Designing a Minibinder for an NlpE-like Protein

The target is an NlpE-like protein from Breznakibacter xylanolyticus, and the sequence used here may be a single domain of it.

Target sequence: MFLGITMMLAFFPVSLSSQQDELTARCAGCFMSPYITTGQAMKAFLTGDEVAEFHTSLYAGNIYRIAACSQEAGNIIFSVYDKNRRLLFDSKKTVNAEYWDFKVEGSLECIIEARLNEQKLHSGVVLVMIGFKSLLN

Starting binder, an 81-residue miniprotein: REVEYEVENGRISFYIERDEDDGELYLVAVAEYNDDGGDPDDPDYRLDTQPPIEQAEEALDNLRDIYGLDENDDALDELLR

The two are predicted to dock like this:
């Protein structure tokens, strides 16, 4: 089917584009105190039905915030799966919220997928950022 | 008040909580899962997601779809009142 298009995403530093700088700054605004970014981020240019995939681990003792940002809210749909690909969260019906907060007890290896909202745009940049708030404060 | 559902290899529960740090109300959805054959009272992991109450109806509809919950069950709607 469409398994021949697997996008290998690497974490690149933000390029020199001023539009890229604005996206990063706006997305970082999702992590105002008491949240702190983990430094984990994924940036990708997507077209059509392409899916960007990012693996991370969440640990007890924190509330994690996962933000999926683009030029406008609602441009990106993101999903969170466990390691067995059981769906844990999907932003499709939550009015295109740019972030969602998760608290874990135990350890959770998860997969974050981001894709364009095809009803709004055909191509665009997505930036996924992760941050946390410590429950030990 | 808490509403609880058994699902395949897990348990989903919902309640309303006020966050002591910001004073806002949240709908808390708790997913607790095991690998096949695990004990539902001793889950492998627990995941909470906490939409603010003003977004709770849309979040609830989404969570029903994600966890395969019965859309005709009014217990969750009553929780939001």
């Amino acid at each position: 089917m469409f398994l021949g298009i697997t996008m290998m995403l690497a974490f690149f530093p933000v390029s020199l584009s001023s539009q890229q700088d604005e996206l990063t700054a706006r997305c970082a605004g999702c992590f105002m105190s008491p949240y702190i970014t983990t430094g984990q981020a994924m940036k990708a240019f997507l077209t059509g039905d392409e899916v960007a995939e990012f693996h991370t681990s969440l640990y007890a003792g924190n509330i994690y915030r996962i933000a999926a940002c683009s030029q406008e809210a609602g441009n990106i749909i993101f999903s969170v799966y466990d390691k067995n690909r059981r769906l844990l969260f999907d932003s499709k019906k939550t009015v295109n919220a740019e972030y969602w907060d998760f608290k874990v007890e135990g350890s959770l290896e998860c997969i974050i997928e981001a894709r364009l909202n095809e009803q709004k745009l055909h191509s665009g940049v997505v930036l996924v950022m992760i941050g946390f708030k410590s429950l030990l404060n | 008040r808490e509403v609880e559902y058994e699902v395949e290899n897990g348990r989903i529960s919902f309640y309303i909580e006020r966050d002591e740090d910001d004073g806002e109300l949240y709908l808390v959805a708790v997913a607790e899962y095991n690998d096949d054959g695990g004990d539902p009272d001793d889950p492998d992991y627990r995941l909470d997601t906490q939409p603010p109450i003003e977004q709770a109806e849309e979040a609830l509809d989404n969570l029903r779809d994600i966890y395969g919950l019965d859309e005709n069950d009014d217990a969750l709607d009553e929780l939001l009142r």

The site runs across the target's strands and loops from about D82 to E109, where aromatic and aliphatic side chains lie among charged ones. The binder's fourth strand pairs with the target's backbone at K103 and E105, while its helix lies along target residues 87 to 94. All structures and binding outcomes here are predictions, with no measured affinities behind them. Each round alters the binder and compares the result with the current lead, initially the starting design.

Round 1 makes the change Y33K, replacing a tyrosine in the third strand that rests against target R86 and L88. The variant is predicted to bind worse and is set aside. No reliable bound structure emerges, but lysine probably covers the leucine less well than a ring does, and it brings a positive charge close to the arginine.

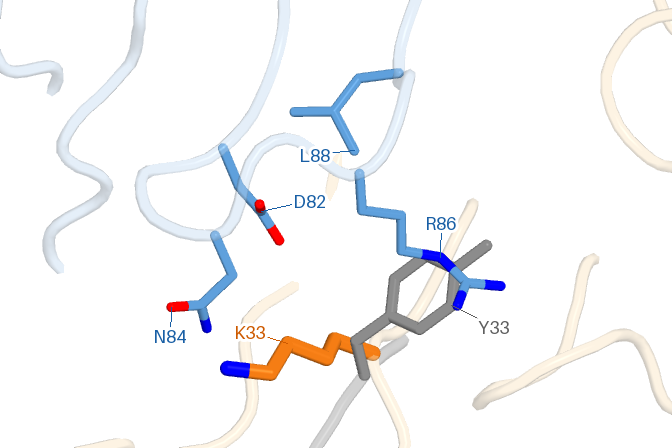
Y33K near target D82, N84, R86 and L88, with the old side chain in gray, the new one in orange and target residues in blue. These views use one predicted model apiece and draw its polar contacts as dashes; only those that persist from model to model count as bonds in the text.

Round 2 combines E58W and N62E in the helix. E58 only grazes target K93 and T94, whereas N62 packs against both and hydrogen bonds to the backbone of target D90. The modelled interface deteriorates sharply, leaving the binder's placement uncertain. Glutamate may be unwelcome near D90, or tryptophan too bulky; the two effects cannot be separated.

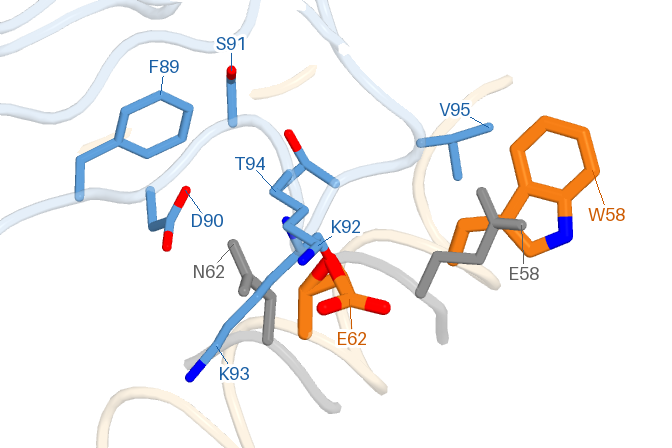
E58W and N62E beside target D90, K93 and T94.

Round 3 pairs Y33E with R46K. Y33 lies on target R86 and L88, and R46 forms both a backbone hydrogen bond and a salt bridge with target E105. This design is expected to be a much weaker binder, and it has no dependable pose. Since lysine preserves the charge at 46, the lost ring at 33 is the likelier cause.

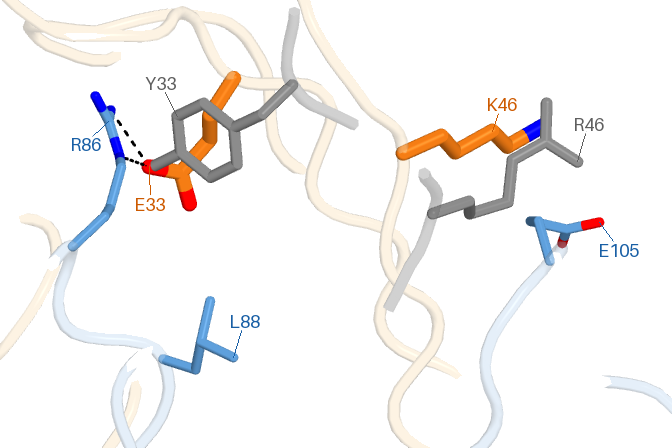
Y33E and R46K with target R86, L88 and E105.

Round 4 introduces D48T in the fourth strand, where the aspartate packs against target K103 and pairs with its backbone. The variant is predicted to bind far better and becomes the current lead. Threonine keeps the same contacts, while binder Y45 gains packing on target G106 and binder Y67 loses its hydrogen bond to target L88. These shifts hardly explain so large a gain. Threonine's branched side chain favors strand geometry much more than aspartate does, so it may steady the edge that pairs with the target.

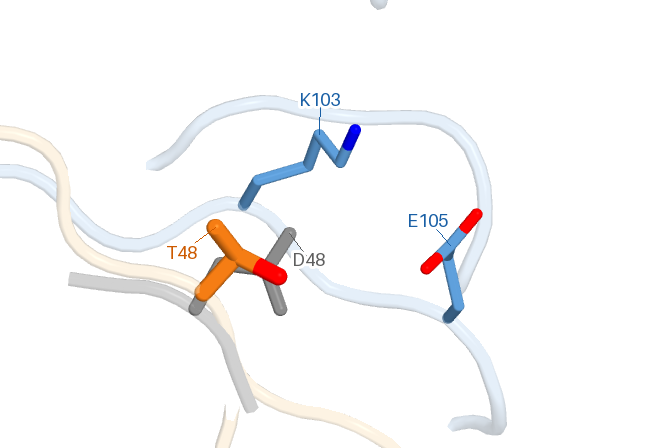
D48T alongside target K103 and E105.

Round 5 tries Y45Q with E58A. Y45 hydrogen bonds to target D82 and R86 and packs against D82, L88, G106 and L108, while E58 touches target T94. The pair is predicted to bind much worse and cannot be placed with confidence. Glutamine can make hydrogen bonds but lacks a broad face for covering leucines, which makes it the main suspect, although E58A may contribute.

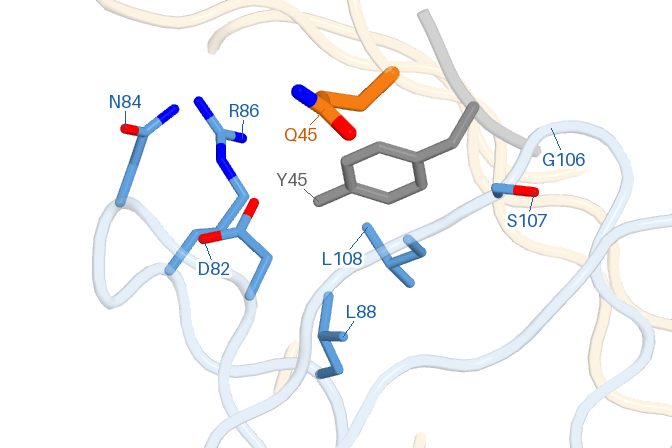
Y45Q among target D82, R86, L88 and L108.

Round 6 tests N62Q alone, lengthening by one carbon the side chain that reaches the backbone of target D90. The modelled interface deteriorates badly. Glutamine still packs on target K93 and T94, but its hydrogen bond moves to the K93 backbone. Binder D61 loses its salt bridge to K93, and binder Y45 and T49 lose hydrogen bonds to target R86 and D101. Since the amide group is unchanged, side-chain length seems critical here.

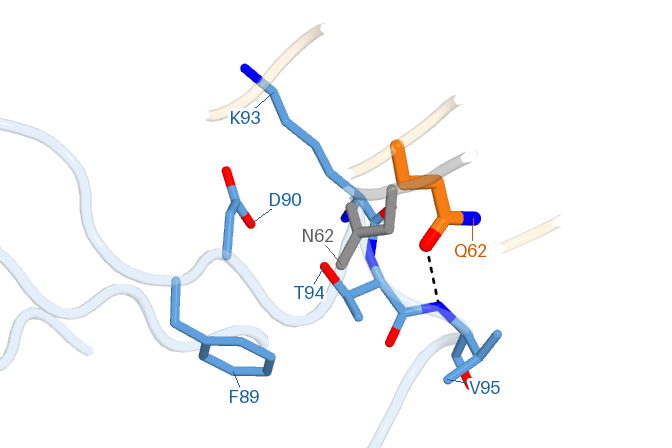
N62Q near target D90, K93 and T94.

In round 7, E8K reverses the charge of a loop residue that just brushes target R86. Predicted binding is essentially unchanged, and the current lead stays. Lysine makes the same marginal contact, so this side chain is probably too peripheral for its charge to matter.

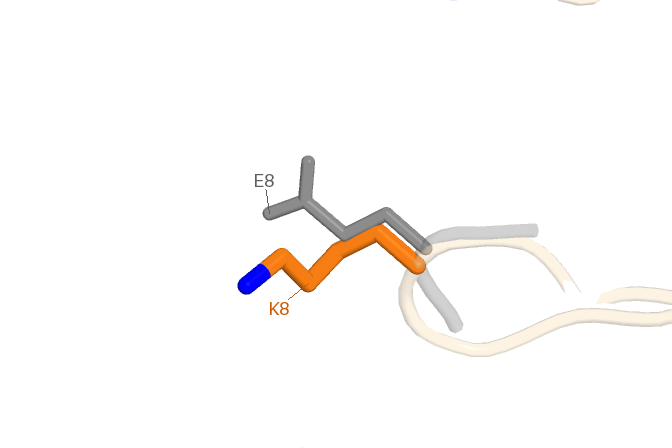
E8K, with no target residue near enough to be drawn.

Round 8 brings together Y33D and R46H, replacing the ring on target R86 and L88 and the arginine paired with target E105. A much weaker binder is expected, and no trustworthy complex is obtained. Histidine would largely give up the salt bridge, but the result also fits the earlier pattern in which a charged residue fails to stand in for Y33.

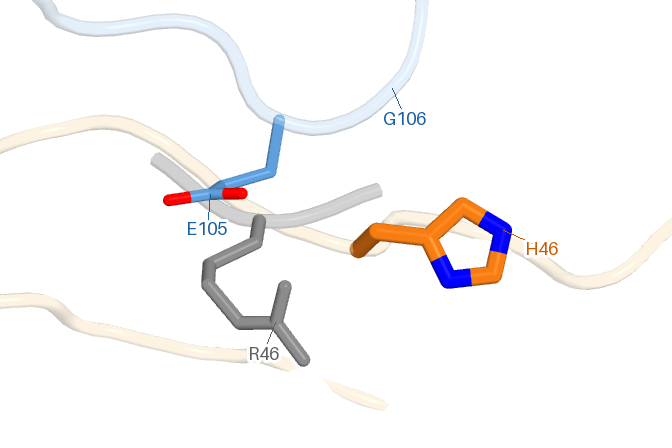
R46H beside target E105 and G106.

Round 9 makes the changes D35Y and P51Y. D35, in a loop, forms a salt bridge with target K83 and a hydrogen bond with N84. P51, in the fourth strand, rests on target W100. The modelled interface improves, and this design, which retains T48, becomes the current lead.

Y35 packs on target D82 and K83, makes a backbone hydrogen bond to N84, and hydrogen bonds to the backbone of S107 and E109. Y51 contacts target F89 as well as W100. Nearby, binder Q55 engages target V95 and binder T49 shifts its packing from target W100 to F102, while binder Y45 lets go of target R86 and G106. The rings plausibly extend the interface at both ends of the paired strand, though this round cannot divide the credit.

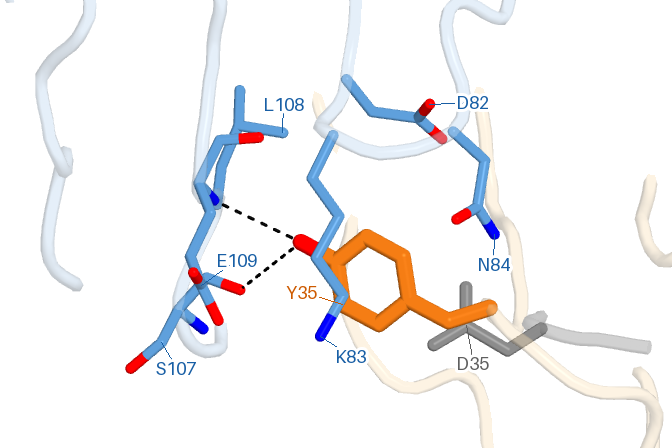
D35Y among target D82, K83, N84, S107 and E109.

Round 10 applies Y45A, trimming away the ring that hydrogen bonds to target D82 and covers L88 and L108. The variant is expected to be a far weaker binder, with no well-defined pose. As a lone change it shows that the model depends on this tyrosine, presumably because it joins nonpolar packing to a polar anchor.

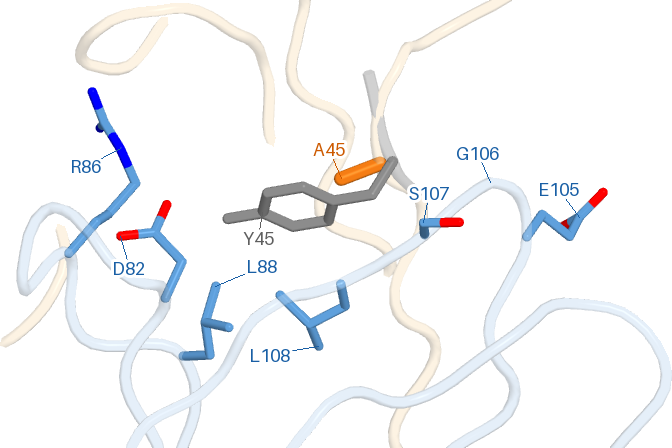
Y45A laid onto the current lead's pose, near target D82, L88 and L108.

Round 11 combines Y35T and Y51E. Y35 spans target D82 to N84 and the backbone at S107 and E109, and Y51 lies against target F89 and W100. The design is predicted to bind much worse and finds no convincing position on the target. Threonine is probably too short to bridge those segments, and glutamate puts a charge against aromatic rings; either could be responsible.

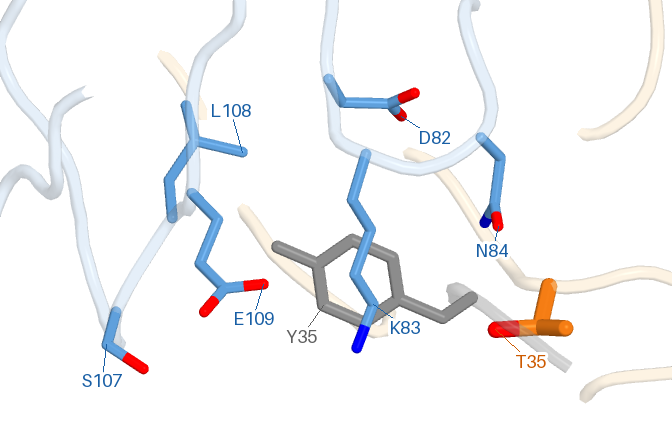
Y35T near target D82, K83, N84, S107 and E109.

Round 12 joins Y45N to P52R. Y45 sits on target D82, L88 and L108, and P52 packs against target W100. Again a much weaker binder is expected, and the complex is too uncertain to interpret. Losing Y45 could be enough, as round 10 suggests, so little can be concluded about the arginine.

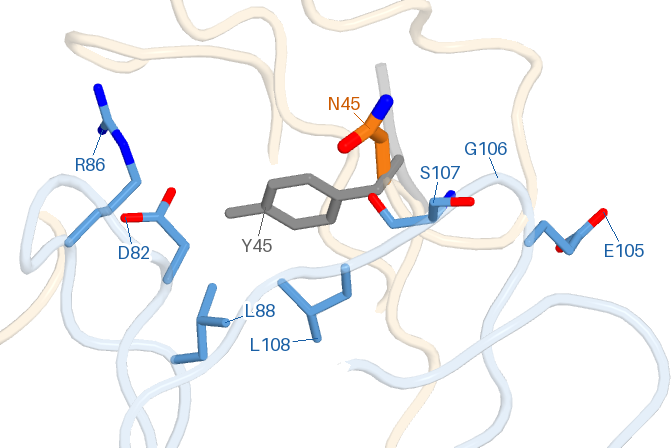
Y45N laid onto the current lead's pose, with target D82, L88 and L108.

Round 13 tries N9D and Q55W. N9 lies at the fringe of target R86, while Q55 packs on target T94 and V95 and hydrogen bonds to the V95 backbone. The design is predicted to bind about as well as the current lead, which is kept. D9 gains a salt bridge to R86, and W55 retains the packing while bonding to the T94 backbone instead. However, binder Y51 trades target F89 for T94, and binder N62 trades target D90 for the K93 backbone. Gains and losses may simply cancel.

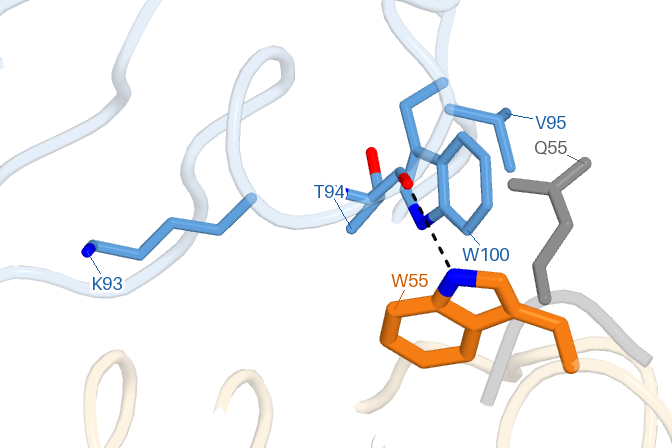
Q55W beside target K93, T94, V95 and W100.

Round 14 introduces Y33M and N62L. Y33 covers target R86 and L88, and N62 now hydrogen bonds to target D90 and packs on K93. The modelled interface deteriorates, so neither change is kept. Methionine reaches R86 but not L88, and leucine touches K93 but cannot bond to D90. Binder T49 also loses its hydrogen bonds to target W100 and D101. Nonpolar bulk apparently does not replace the ring and the amide, though their shares of the loss are unknown.

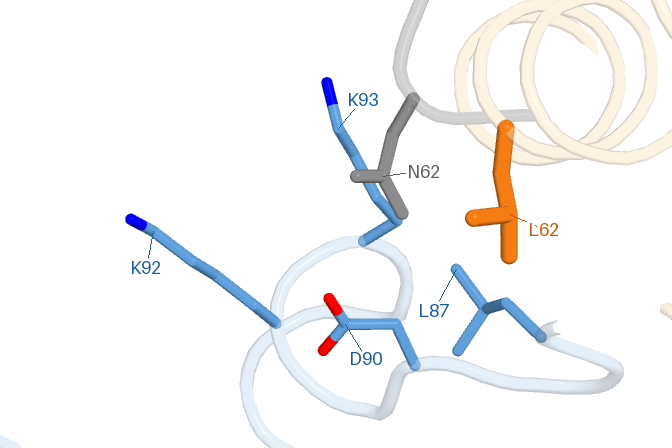
N62L near target L87, D90, K92 and K93.

Round 15 tests Y67E in the helix, where the tyrosine in the current lead hydrogen bonds to the backbone of target L88. The variant is predicted to bind far worse. Glutamate forms a salt bridge with target R86, but the L88 bond disappears, and binder T49 loses its contacts with target W100, D101 and F102. The tyrosine may help seat the helix and strand together, a role that an added charge pair does not fill.

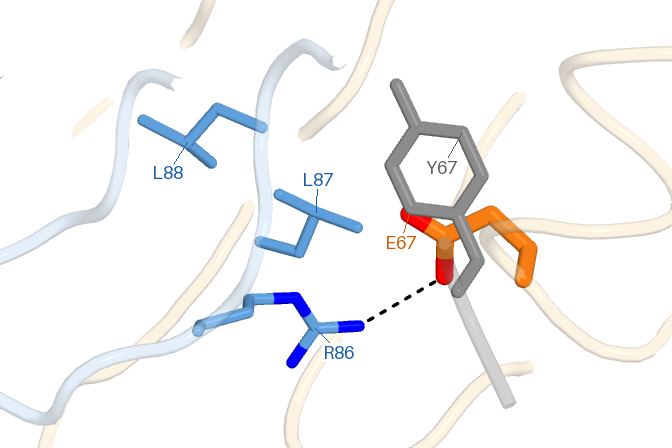
Y67E next to target R86, L87 and L88.

Round 16 pairs D44N with P52N. D44 only skims target E105, G106 and S107, whereas P52 rests on target W100. The result is expected to be a much weaker binder and lacks a reliable pose. Given how little D44 touches, suspicion falls on the proline, but it is not isolated here.

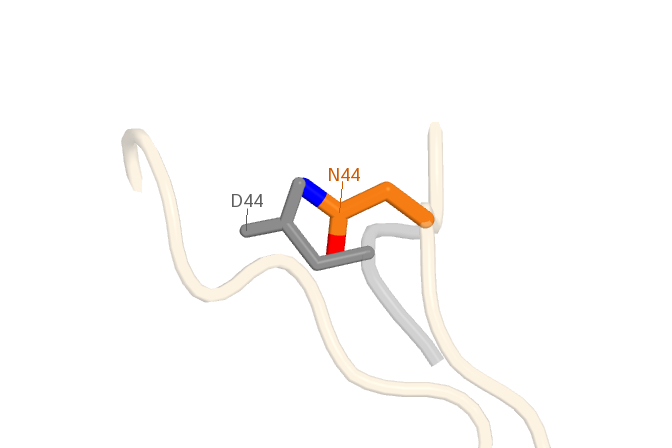
D44N laid onto the current lead's pose, with no target residue close enough to be drawn.

Round 17 makes the single change R46M, removing the charge that pairs with target E105. The modelled interface holds steady, and the current lead remains. Methionine loses the salt bridge but keeps the backbone hydrogen bond and the packing on E105. The charge therefore seems dispensable, which points further toward position 33 in rounds 3 and 8, although lysine and histidine at 46 are not tested alone.

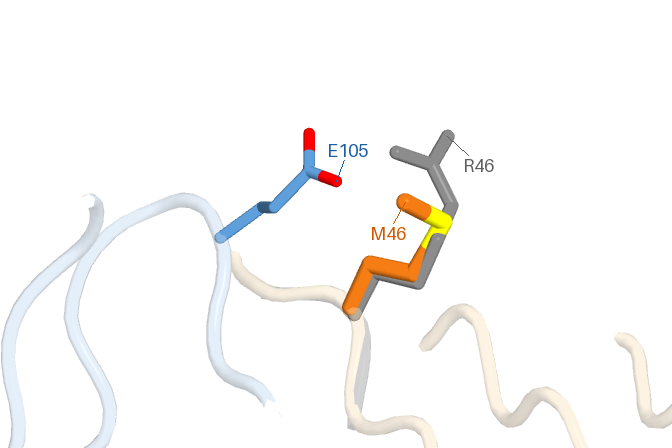
R46M against target E105.

Round 18 applies Y51I to the ring lying on target F89 and W100. This variant is expected to be a weaker binder and is not kept. Isoleucine touches W100 but no longer reaches F89. Despite a few new contacts elsewhere, binder Y35 loses its hydrogen bonds to target S107 and E109, and binder Q55 its bond to target V95. Tyrosine thus contributes in its own right, probably by spanning both aromatic residues.

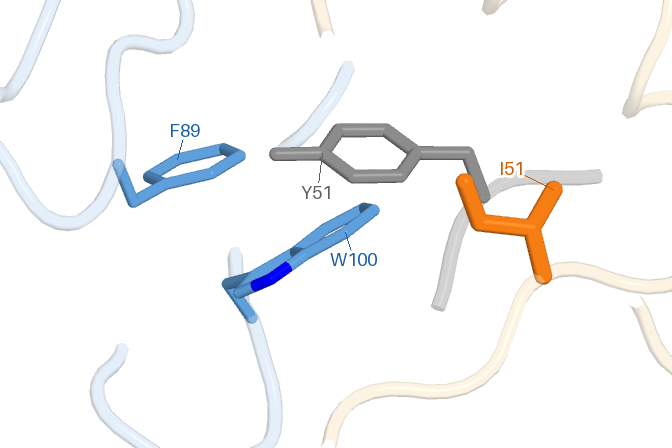
Y51I with target F89 and W100.

Round 19 tests P52L, exchanging the proline on target W100 for a larger nonpolar residue. It is predicted to bind much worse, and no credible bound arrangement is found. Every variant lacking this proline fares poorly, so its compact ring or its restraint on the backbone is likely to matter more than hydrophobicity alone.

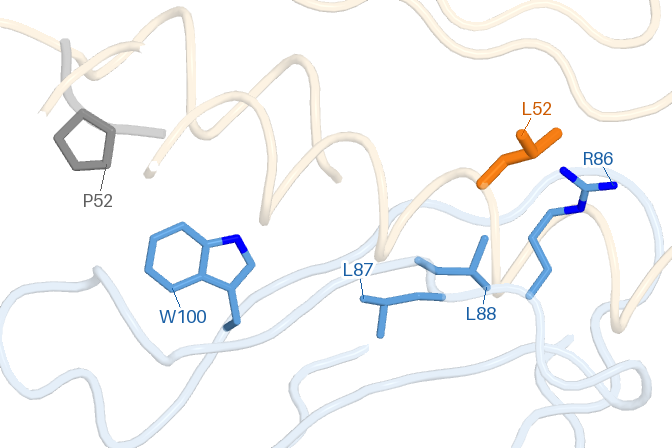
P52L laid onto the current lead's pose, near target R86, L87, L88 and W100.

The best design overall is the one from round 9, carrying D35Y, D48T and P51Y. Its interface is modelled with confidence, and it is predicted to bind far better than the starting design.

Final binder: REVEYEVENGRISFYIERDEDDGELYLVAVAEYNYDGGDPDDPDYRLTTQYPIEQAEEALDNLRDIYGLDENDDALDELLR

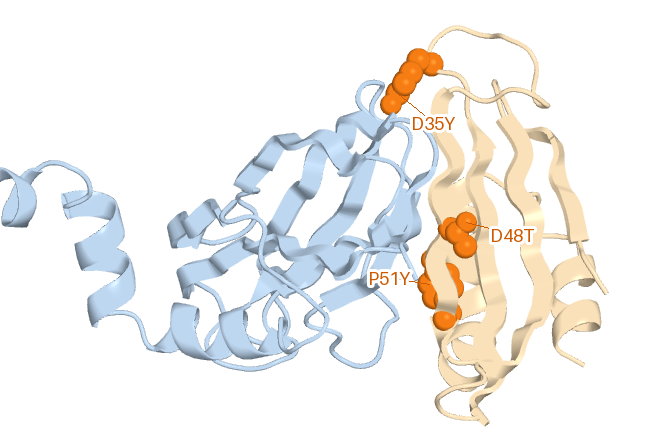
The final complex, with the target in pale blue, the binder in pale orange and the side chains changed from the start as orange spheres.

For this target, the predictions favor a binder strand that pairs with target K103 and E105, with strand-forming threonine at binder position 48 and a side chain at 46 that packs on E105 but need not be charged. Around it they favor tyrosines: binder Y45 on target D82, L88 and L108, Y33 on R86 and L88, Y51 across F89 and W100, and Y67 at the L88 backbone. Binder Y35 appears useful between target K83 and S107, though it is never tested alone. Proline is preferred at binder position 52, against target W100, and a short amide at 62, facing target D90. Binder L47 and I66 add nonpolar packing around target L88, and T49 bonds to target W100 and D101, but none of them is varied.

The predictions argue against shrinking the tyrosines or replacing them with charged residues, lengthening N62, or removing P52. Peripheral positions such as binder 8, 9 and 55 appear more tolerant, but added salt bridges to target R86 bring no net predicted gain in the designs that form them.